# Nanobody design against a bacterial DUF4440 domain-containing protein

Target, a bacterial DUF4440 domain-containing protein: MLATTPLEAVKELDDALERGDLEAVLSFYEDDAVVVVEPGRLARGKKDLGEFFTYLFTLTPSARQIKTRVIEAGNIALFISKWVFSGFDGNGQPISREAIATCVFRKNADEKWRLVIDNSFGPAILETTDP

Starting nanobody (both chains numbered sequentially): QVQLQESGGGLVQAGDSLRLSCAASGRLSSNNAMGWFRQAPGKEREFVAASGSLPVLRDSVKGRFTISRNNAKNTVYLQMNSLKPEDTAVYYCVAIRYKDDDPNSFRFLSFYWGQGTQVTVSS

Here is the predicted structure of the unmutated complex.
């Protein structure tokens, strides 16, 4: 695991997602991390994240980072990325979505960066009505 | 609603094989996925395999386990070869269903879990 920067963590996370390695994927998240699974819906904690990522594995996922920026402030980092999710639904129809991610990382005592907030939809979450 | 019924568990010796089956009843289409988790005593439930557009297996079982699915019967199978004591667990079937007509929305994603089937591998 070569996650000594937020960008390296994202690259390793993307690789784990593509190969369907749930334990590796979850290792890049804090125990109480929050993931935006879609605008208006959050997943919290390892159980909910596990279910969400298991679903993603069924789509034969691929993630490509087009343009990234990282702002570090001590042990906290803001990661912003223009990226593409690609995959296939159960009928073999291609899925492709481009988004601007806005994610928060924390560097822990082991010098590794882990996600605290994974908002892979970025500002698009403003376009929904919260329940 | 989706109801899941696992079968095929049991007590075997290290090195033996078992085949688990899980039949889904209710409204589950071929574009919905099925898979397997397991939970050993005192441990967290962990992913084993899923059958979506392609099979996905956890690294520790690759080469020993195979997942397959019969869409006409809404049934997923887990072939477990070269079993080890470390594979001892309750194995849970899972089904993942969309409820919405929008294929780009995860808003109505539902996880359904079976009751579990015990697999015990003695040394």
């Amino acid at each position: 695991m070569l996650a000594t920067t937020p960008l390296e963590a994202v690259k390793e996370l993307d690789d784990a997602l593509e190969r369907g390695d749930l334990e590796a994927v979850l290792s890049f998240y804090e125990d109480d991390a929050v993931v935006v699974v879609e605008p208006g819906r959050l997943a919290r904690g390892k159980k909910d994240l596990g279910e969400f990522f298991t679903y993603l594995f069924t789509l034969t996922p691929s993630a490509r980072q087009i343009k990234t920026r990282v702002i570090e402030a001590g042990n906290i980092a803001l990661f912003i990325s223009k990226w593409v999710f690609s995959g296939f639904d159960g009928n073999g129809q291609p899925i492709s979505r481009e988004a601007i991610a806005t994610c928060v990382f924390r560097k822990n005592a082991d010098e590794k960066w882990r996600l605290v907030i994974d908002n892979s939809f970025g500002p698009a979450i403003l376009e929904t009505t919260d329940p | 609603q989706v109801q899941l019924q696992e079968s095929g568990g049991g007590l075997v010796q290290a090195g033996d094989s078992l085949r688990l089956s899980c039949a889904a009843s209710g409204r589950l289409s071929s574009n919905n996925a099925m898979g397997w988790f397991r939970q050993a005593p005192g441990k967290e439930r962990e992913f084993v395999a899923a059958s979506g557009s392609l099979p996905v297996l956890r690294d520790s079982v690759k080469g020993r386990f195979t997942i397959s699915r019969n869409n006409a019967k809404n049934t997923v199978y887990l072939q477990m070869n070269s079993l080890k004591p470390e594979d001892t667990a309750v194995y849970y079937c899972v089904a993942i269903r969309y409820k919405d007509d929008d294929p780009n929305s995860f808003r109505f994603l539902s996880f359904y879990w079976g009751q579990g089937t015990q697999v015990t591998v003695s040394s």

All structures were generated by a model, and their effects on binding were computed rather than measured.

Step 1. Swapping the binder's serine 53 to glycine, leucine 54 to valine and serine 105 to arginine weakened the modelled interaction, so the starting design remained the baseline. In CDR2, Ser53 had hydrogen-bonded to the target's Thr60 and the backbone of Thr58, while the other two residues only grazed the target. Losing the Ser53 hydroxyl may have mattered, but the variant could not be placed reliably and no swap was tested alone.

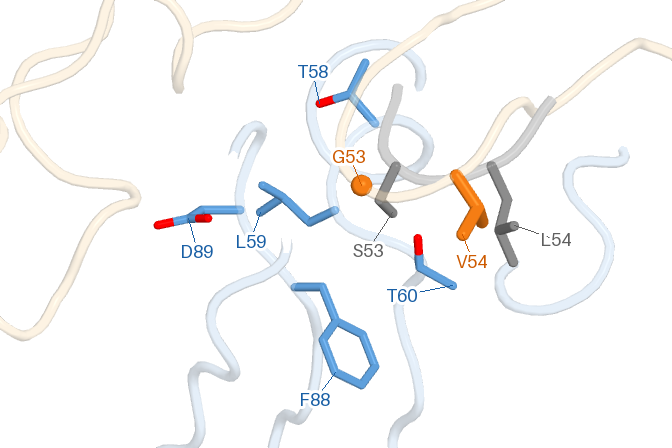
Serine 53 to glycine and leucine 54 to valine near the target's Thr58, Thr60 and Phe88, with old side chains gray, new ones orange and target residues blue. Throughout, dashed lines are the polar contacts of just the one model drawn; the description keeps to bonds found in a majority of the models.

Step 2. Asparagine 31 to isoleucine, arginine 58 to lysine and aspartate 59 to lysine together had a negative predicted effect and were dropped. The binder's Asn31, in CDR1, had rested against target Gly90. In CDR2, Arg58 had formed a salt bridge with target Glu23, and Asp59 had sat near the like charge of target Asp21. The new binding geometry was too uncertain to show a cause.

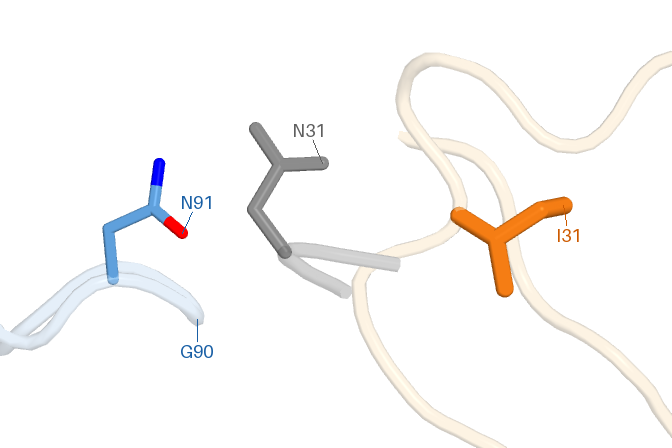
Asparagine 31 to isoleucine beside the target's Gly90 and Asn91, with the variant laid onto the earlier pose.

Step 3. With asparagine 104 swapped to phenylalanine, the modelled interaction became much stronger, and this design became the baseline. The CDR3 asparagine had only brushed the target's Ile95 and Arg97, whereas the ring lay against Phe85, Ile95, Ser96 and Arg97. It probably covered a largely nonpolar patch that a small amide could not. Elsewhere, binder Asp59 gained a salt bridge to target Arg19, and the backbone of binder Pro103 hydrogen-bonded to target Tyr55.

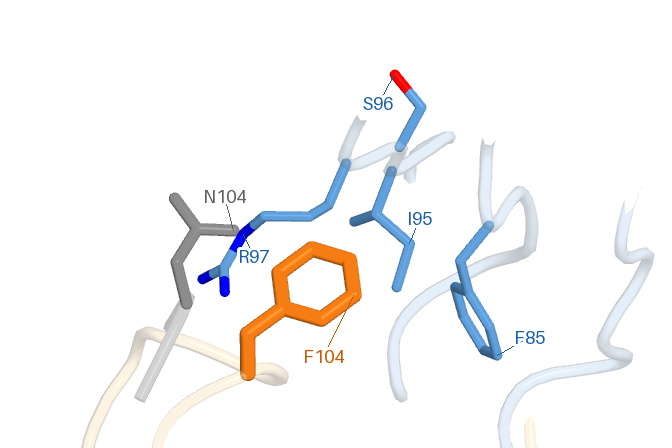
Asparagine 104 to phenylalanine among the target's Phe85, Ile95, Ser96 and Arg97.

Step 4. The predicted effect of arginine 107 to glycine, in CDR3, was negative, and the baseline stood. The swap removed a positive charge near target Arg41, kept the backbone hydrogen bond to target Glu38 and added one to Arg41. However, the binder's Phe37, Phe106 and Phe111 lost contact with the target's Leu22, Glu38 and Thr54, respectively. Looser packing may have outweighed the relief from repulsion.

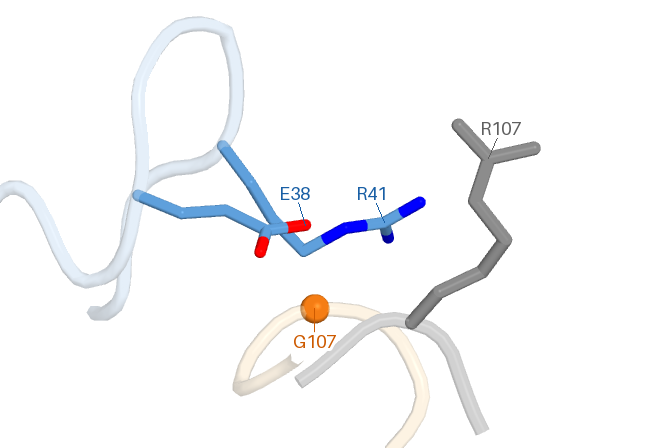
Arginine 107 to glycine beside the target's Glu38 and Arg41.

Step 5. Leucine 54 to glycine, arginine 107 to glycine and leucine 109 to valine strengthened the modelled interaction and were all carried forward. Gly54 still skimmed target Thr60, Val109 still met target Tyr55, and Gly107 kept the backbone bond to target Glu38 without a charge beside Arg41. The binder's Asn31, Ser53 and Tyr98 gained contacts with the target's Asn91, Phe88 and Gly90, respectively. Since Gly107 alone had been unfavorable, the gain seemed to need one or both accompanying swaps, perhaps because smaller side chains let the loops settle.

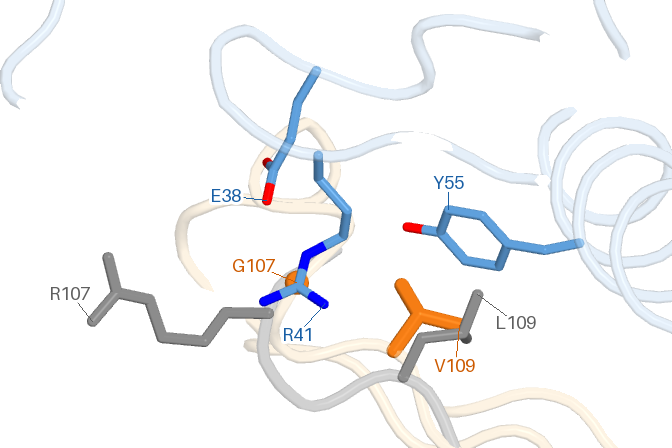
Arginine 107 to glycine and leucine 109 to valine with the target's Glu38, Arg41 and Tyr55.

Step 6. Changing phenylalanine 104 to tyrosine made the modelled interaction much weaker, so phenylalanine stayed. Tyrosine kept contact with target Ile95 and made a backbone hydrogen bond to target Arg97, but no longer nestled against the target's Phe85, Ser96 or Arg97. The added hydroxyl may have been hard to accommodate on this patch.

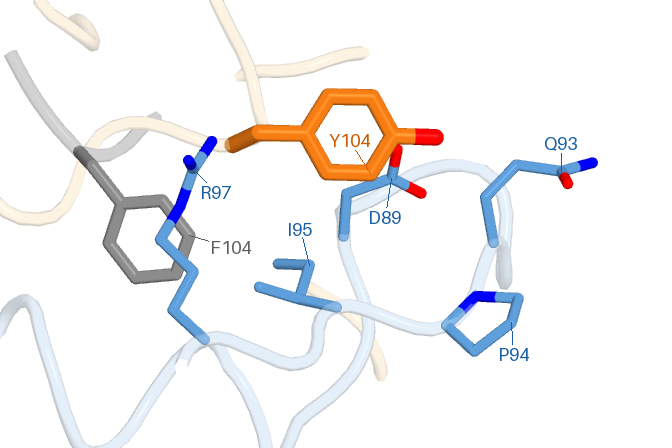
Phenylalanine 104 to tyrosine near the target's Asp89, Ile95 and Arg97, with the old binder laid onto the new pose.

Step 7. Asparagine 31 to lysine, asparagine 32 to aspartate and tyrosine 98 to asparagine had a positive predicted effect and gave a new baseline. Lys31 stayed against target Gly90 but gave up the contacts with Asn91, while position 32 had no lasting partner before or after. In CDR3, Tyr98 had leaned on target Tyr55 and bonded to the backbone of Gly90; Asn98 hydrogen-bonded to Tyr55 instead. Binder Asp102 also gained a salt bridge to target Arg97, and binder Pro103 met target Asp89. CDR3 may have fitted more closely, though no single swap could be credited.

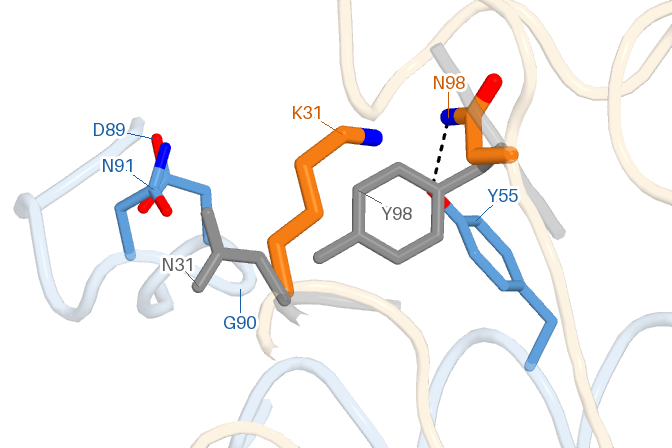
Asparagine 31 to lysine and tyrosine 98 to asparagine with the target's Tyr55, Asp89, Gly90 and Asn91.

Step 8. Glycine 54 to phenylalanine, aspartate 59 to leucine and phenylalanine 104 to arginine had a strongly negative predicted effect and were discarded. Phe54 reached target Phe88, but Leu59 lost the salt bridge to target Arg19, and Arg104 failed to engage the patch the ring had covered. Binder Ser53 also lost its bonds to the backbone of the target's Thr58 and Thr60. Given steps 3 and 6, removing the Phe104 ring probably contributed.

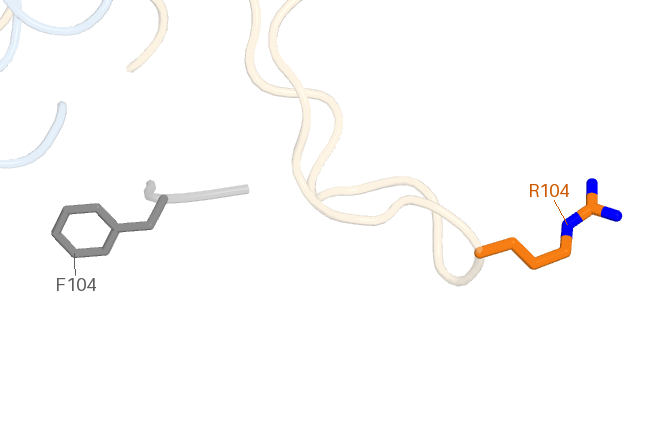
Phenylalanine 104 to arginine, with the old binder laid onto the new pose and no target residue close enough to draw.

Step 9. Phenylalanine 108 to alanine left the modelled interaction about the same and was not kept. Neither side chain made sustained contact with the target, which likely explained why this CDR3 ring was dispensable.

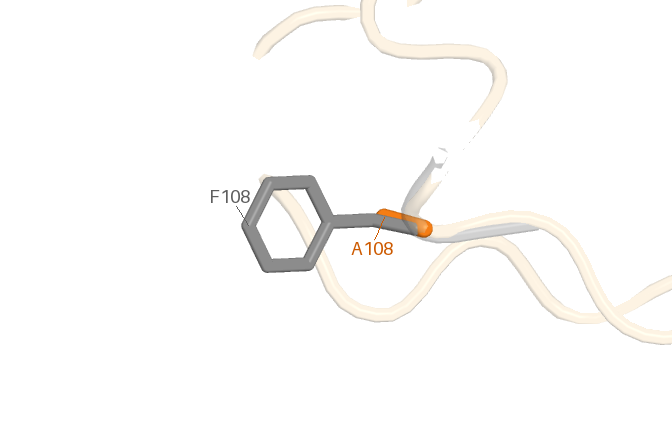
Phenylalanine 108 to alanine, with no target residue close enough to draw.

Step 10. For serine 105 to alanine, the predicted effect was neutral, and the baseline held. Either residue at this CDR3 position only grazed target Glu38. Binder Ser53 lost its bond to the backbone of target Thr60, and binder Asp102 its salt bridge to target Arg97, suggesting that neither link was essential.

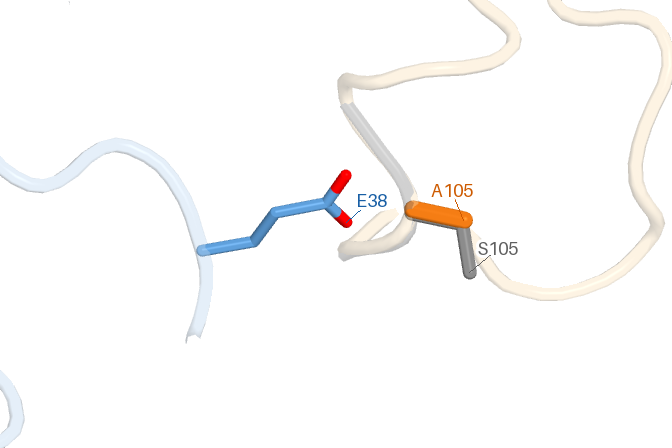
Serine 105 to alanine beside the target's Glu38.

Step 11. Swapping arginine 58 to lysine made no appreciable difference to the modelled interaction, and arginine was retained. The salt bridge to target Glu23 dwindled to a glancing contact with the shorter lysine. That bridge apparently added little, at least while the positive charge remained.

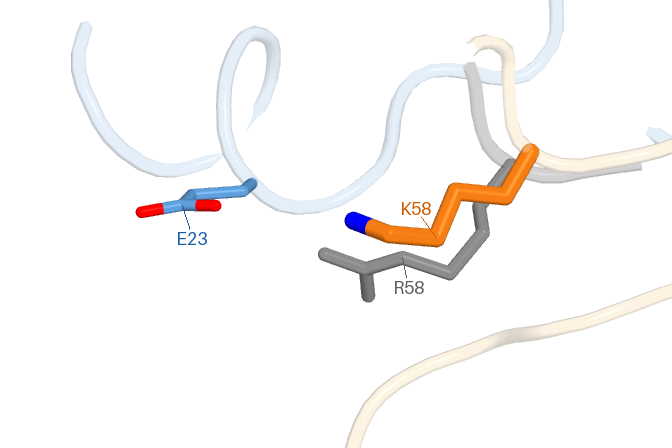
Arginine 58 to lysine beside the target's Glu23.

Step 12. After serine 53 to glutamine, phenylalanine 106 to leucine and glycine 107 to leucine, the modelled interaction was much weaker, and the baseline was unchanged. Gln53 traded serine's hydrogen bonds with the target's Thr58 and Thr60 for bonds to the backbone of Asp89 and Gly90. Leu106 kept the contacts with the target's Val37, Phe52 and Tyr55, and Leu107 added packing against its Glu38 and Arg41. The new contacts may not have made up for the lost serine network or aromatic ring, but the swaps were not separated.

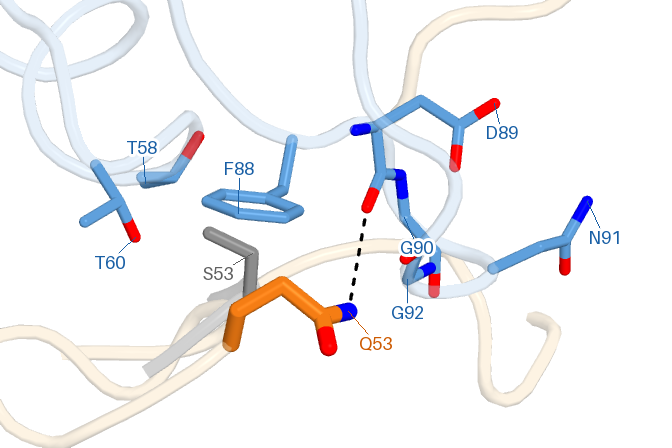
Serine 53 to glutamine among the target's Thr58, Thr60, Phe88, Asp89, Gly90 and Gly92.

Step 13. Glycine 54 to serine, leucine 57 to phenylalanine and phenylalanine 104 to tyrosine weakened the modelled interaction and were set aside. Both CDR2 positions remained marginal, 54 beside target Thr60 and 57 beside the target's Arg19 and Gly20. This time Tyr104 lay against the target's Phe85, Ile95 and Arg97, missing only Ser96, while binder Ser53 lost its bond to the Thr60 backbone. As in step 6, the tyrosine hydroxyl was a plausible cause, though here it was not isolated.

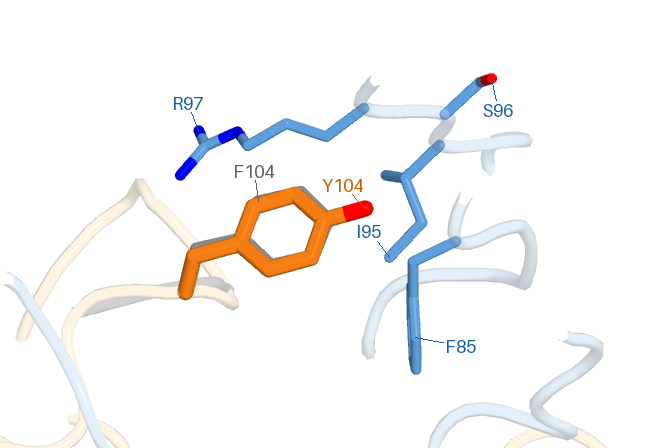
Phenylalanine 104 to tyrosine among the target's Phe85, Ile95, Ser96 and Arg97.

Step 14. Aspartate 100 to glycine had essentially no predicted effect and was not adopted. This CDR3 position had no regular target partner in either form. Binder Ser53 again lost its bond to the backbone of target Thr60, without evident cost.

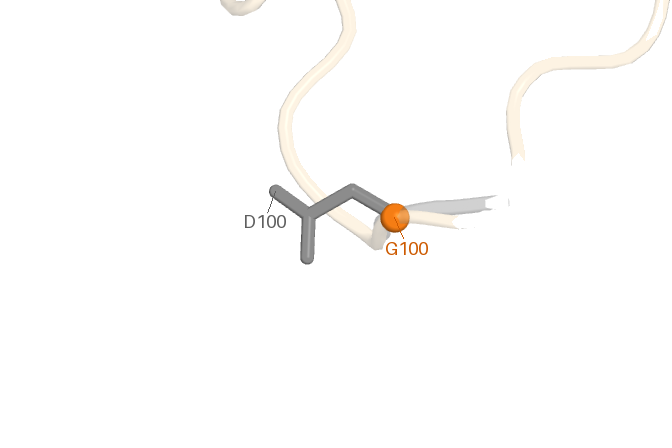
Aspartate 100 to glycine, with no target residue close enough to draw.

Step 15. The predicted effect of phenylalanine 106 to tyrosine, glycine 107 to proline and phenylalanine 111 to threonine was strongly negative, and none was kept. Phe106 had sat against the target's Val37, Phe52 and Tyr55, Gly107 had bonded through its backbone to Glu38, and Phe111 had covered Glu51, Thr54 and Tyr55. The variant had no dependable placement, so explanations were tentative. Proline stiffens the backbone and removes its amide hydrogen, while the other swaps put hydroxyls at sites of aromatic packing.

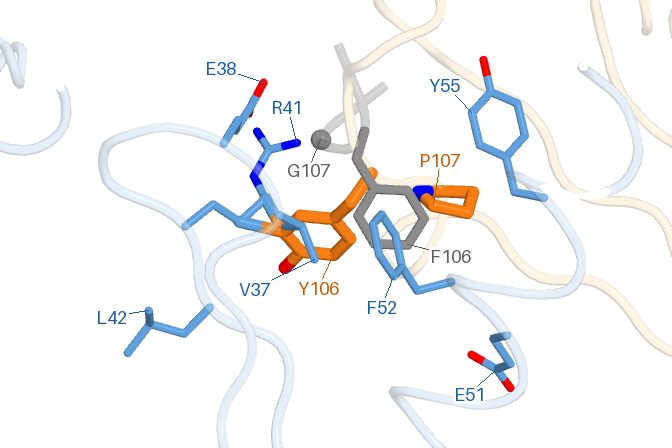
Phenylalanine 106 to tyrosine and glycine 107 to proline near the target's Val37, Glu38, Arg41, Phe52 and Tyr55.

The best design came from step 7, and its modelled interaction was much stronger than that of the start. It carried Lys31, Asp32, Gly54, Asn98, Phe104, Gly107 and Val109.

Final nanobody: QVQLQESGGGLVQAGDSLRLSCAASGRLSSKDAMGWFRQAPGKEREFVAASGSGPVLRDSVKGRFTISRNNAKNTVYLQMNSLKPEDTAVYYCVAIRNKDDDPFSFGFVSFYWGQGTQVTVSS

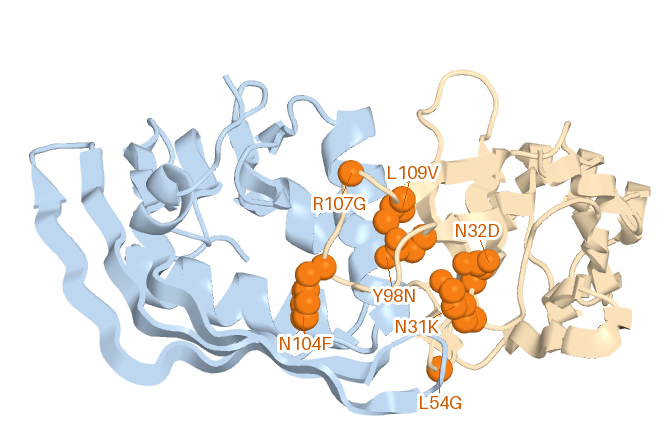
The final complex, with the target pale blue, the binder pale orange and side chains that differ from the start as orange spheres.

The predictions most clearly favored phenylalanine at binder position 104, against the target's Phe85, Ile95, Ser96 and Arg97. The best design also surrounded target Tyr55 with the binder's nonpolar Ile96, Phe106, Val109 and Phe111 and a hydrogen bond from Asn98. A small, polar Ser53 suited the target's Thr58 and Thr60, although the evidence for positions 53, 98, 106 and 111 came only from combined swaps. Framework Phe37 and Phe47 rested against target Thr54 but were never varied.

Smaller residues at binder positions 54, 107 and 109 were favored as a set, whereas Gly107 alone was not, and the single swaps at 58, 100, 105 and 108 mattered little. The predictions argued against polar or charged residues at 104, even tyrosine, and against combinations that replaced Ser53 or disturbed Phe106 and its neighbors.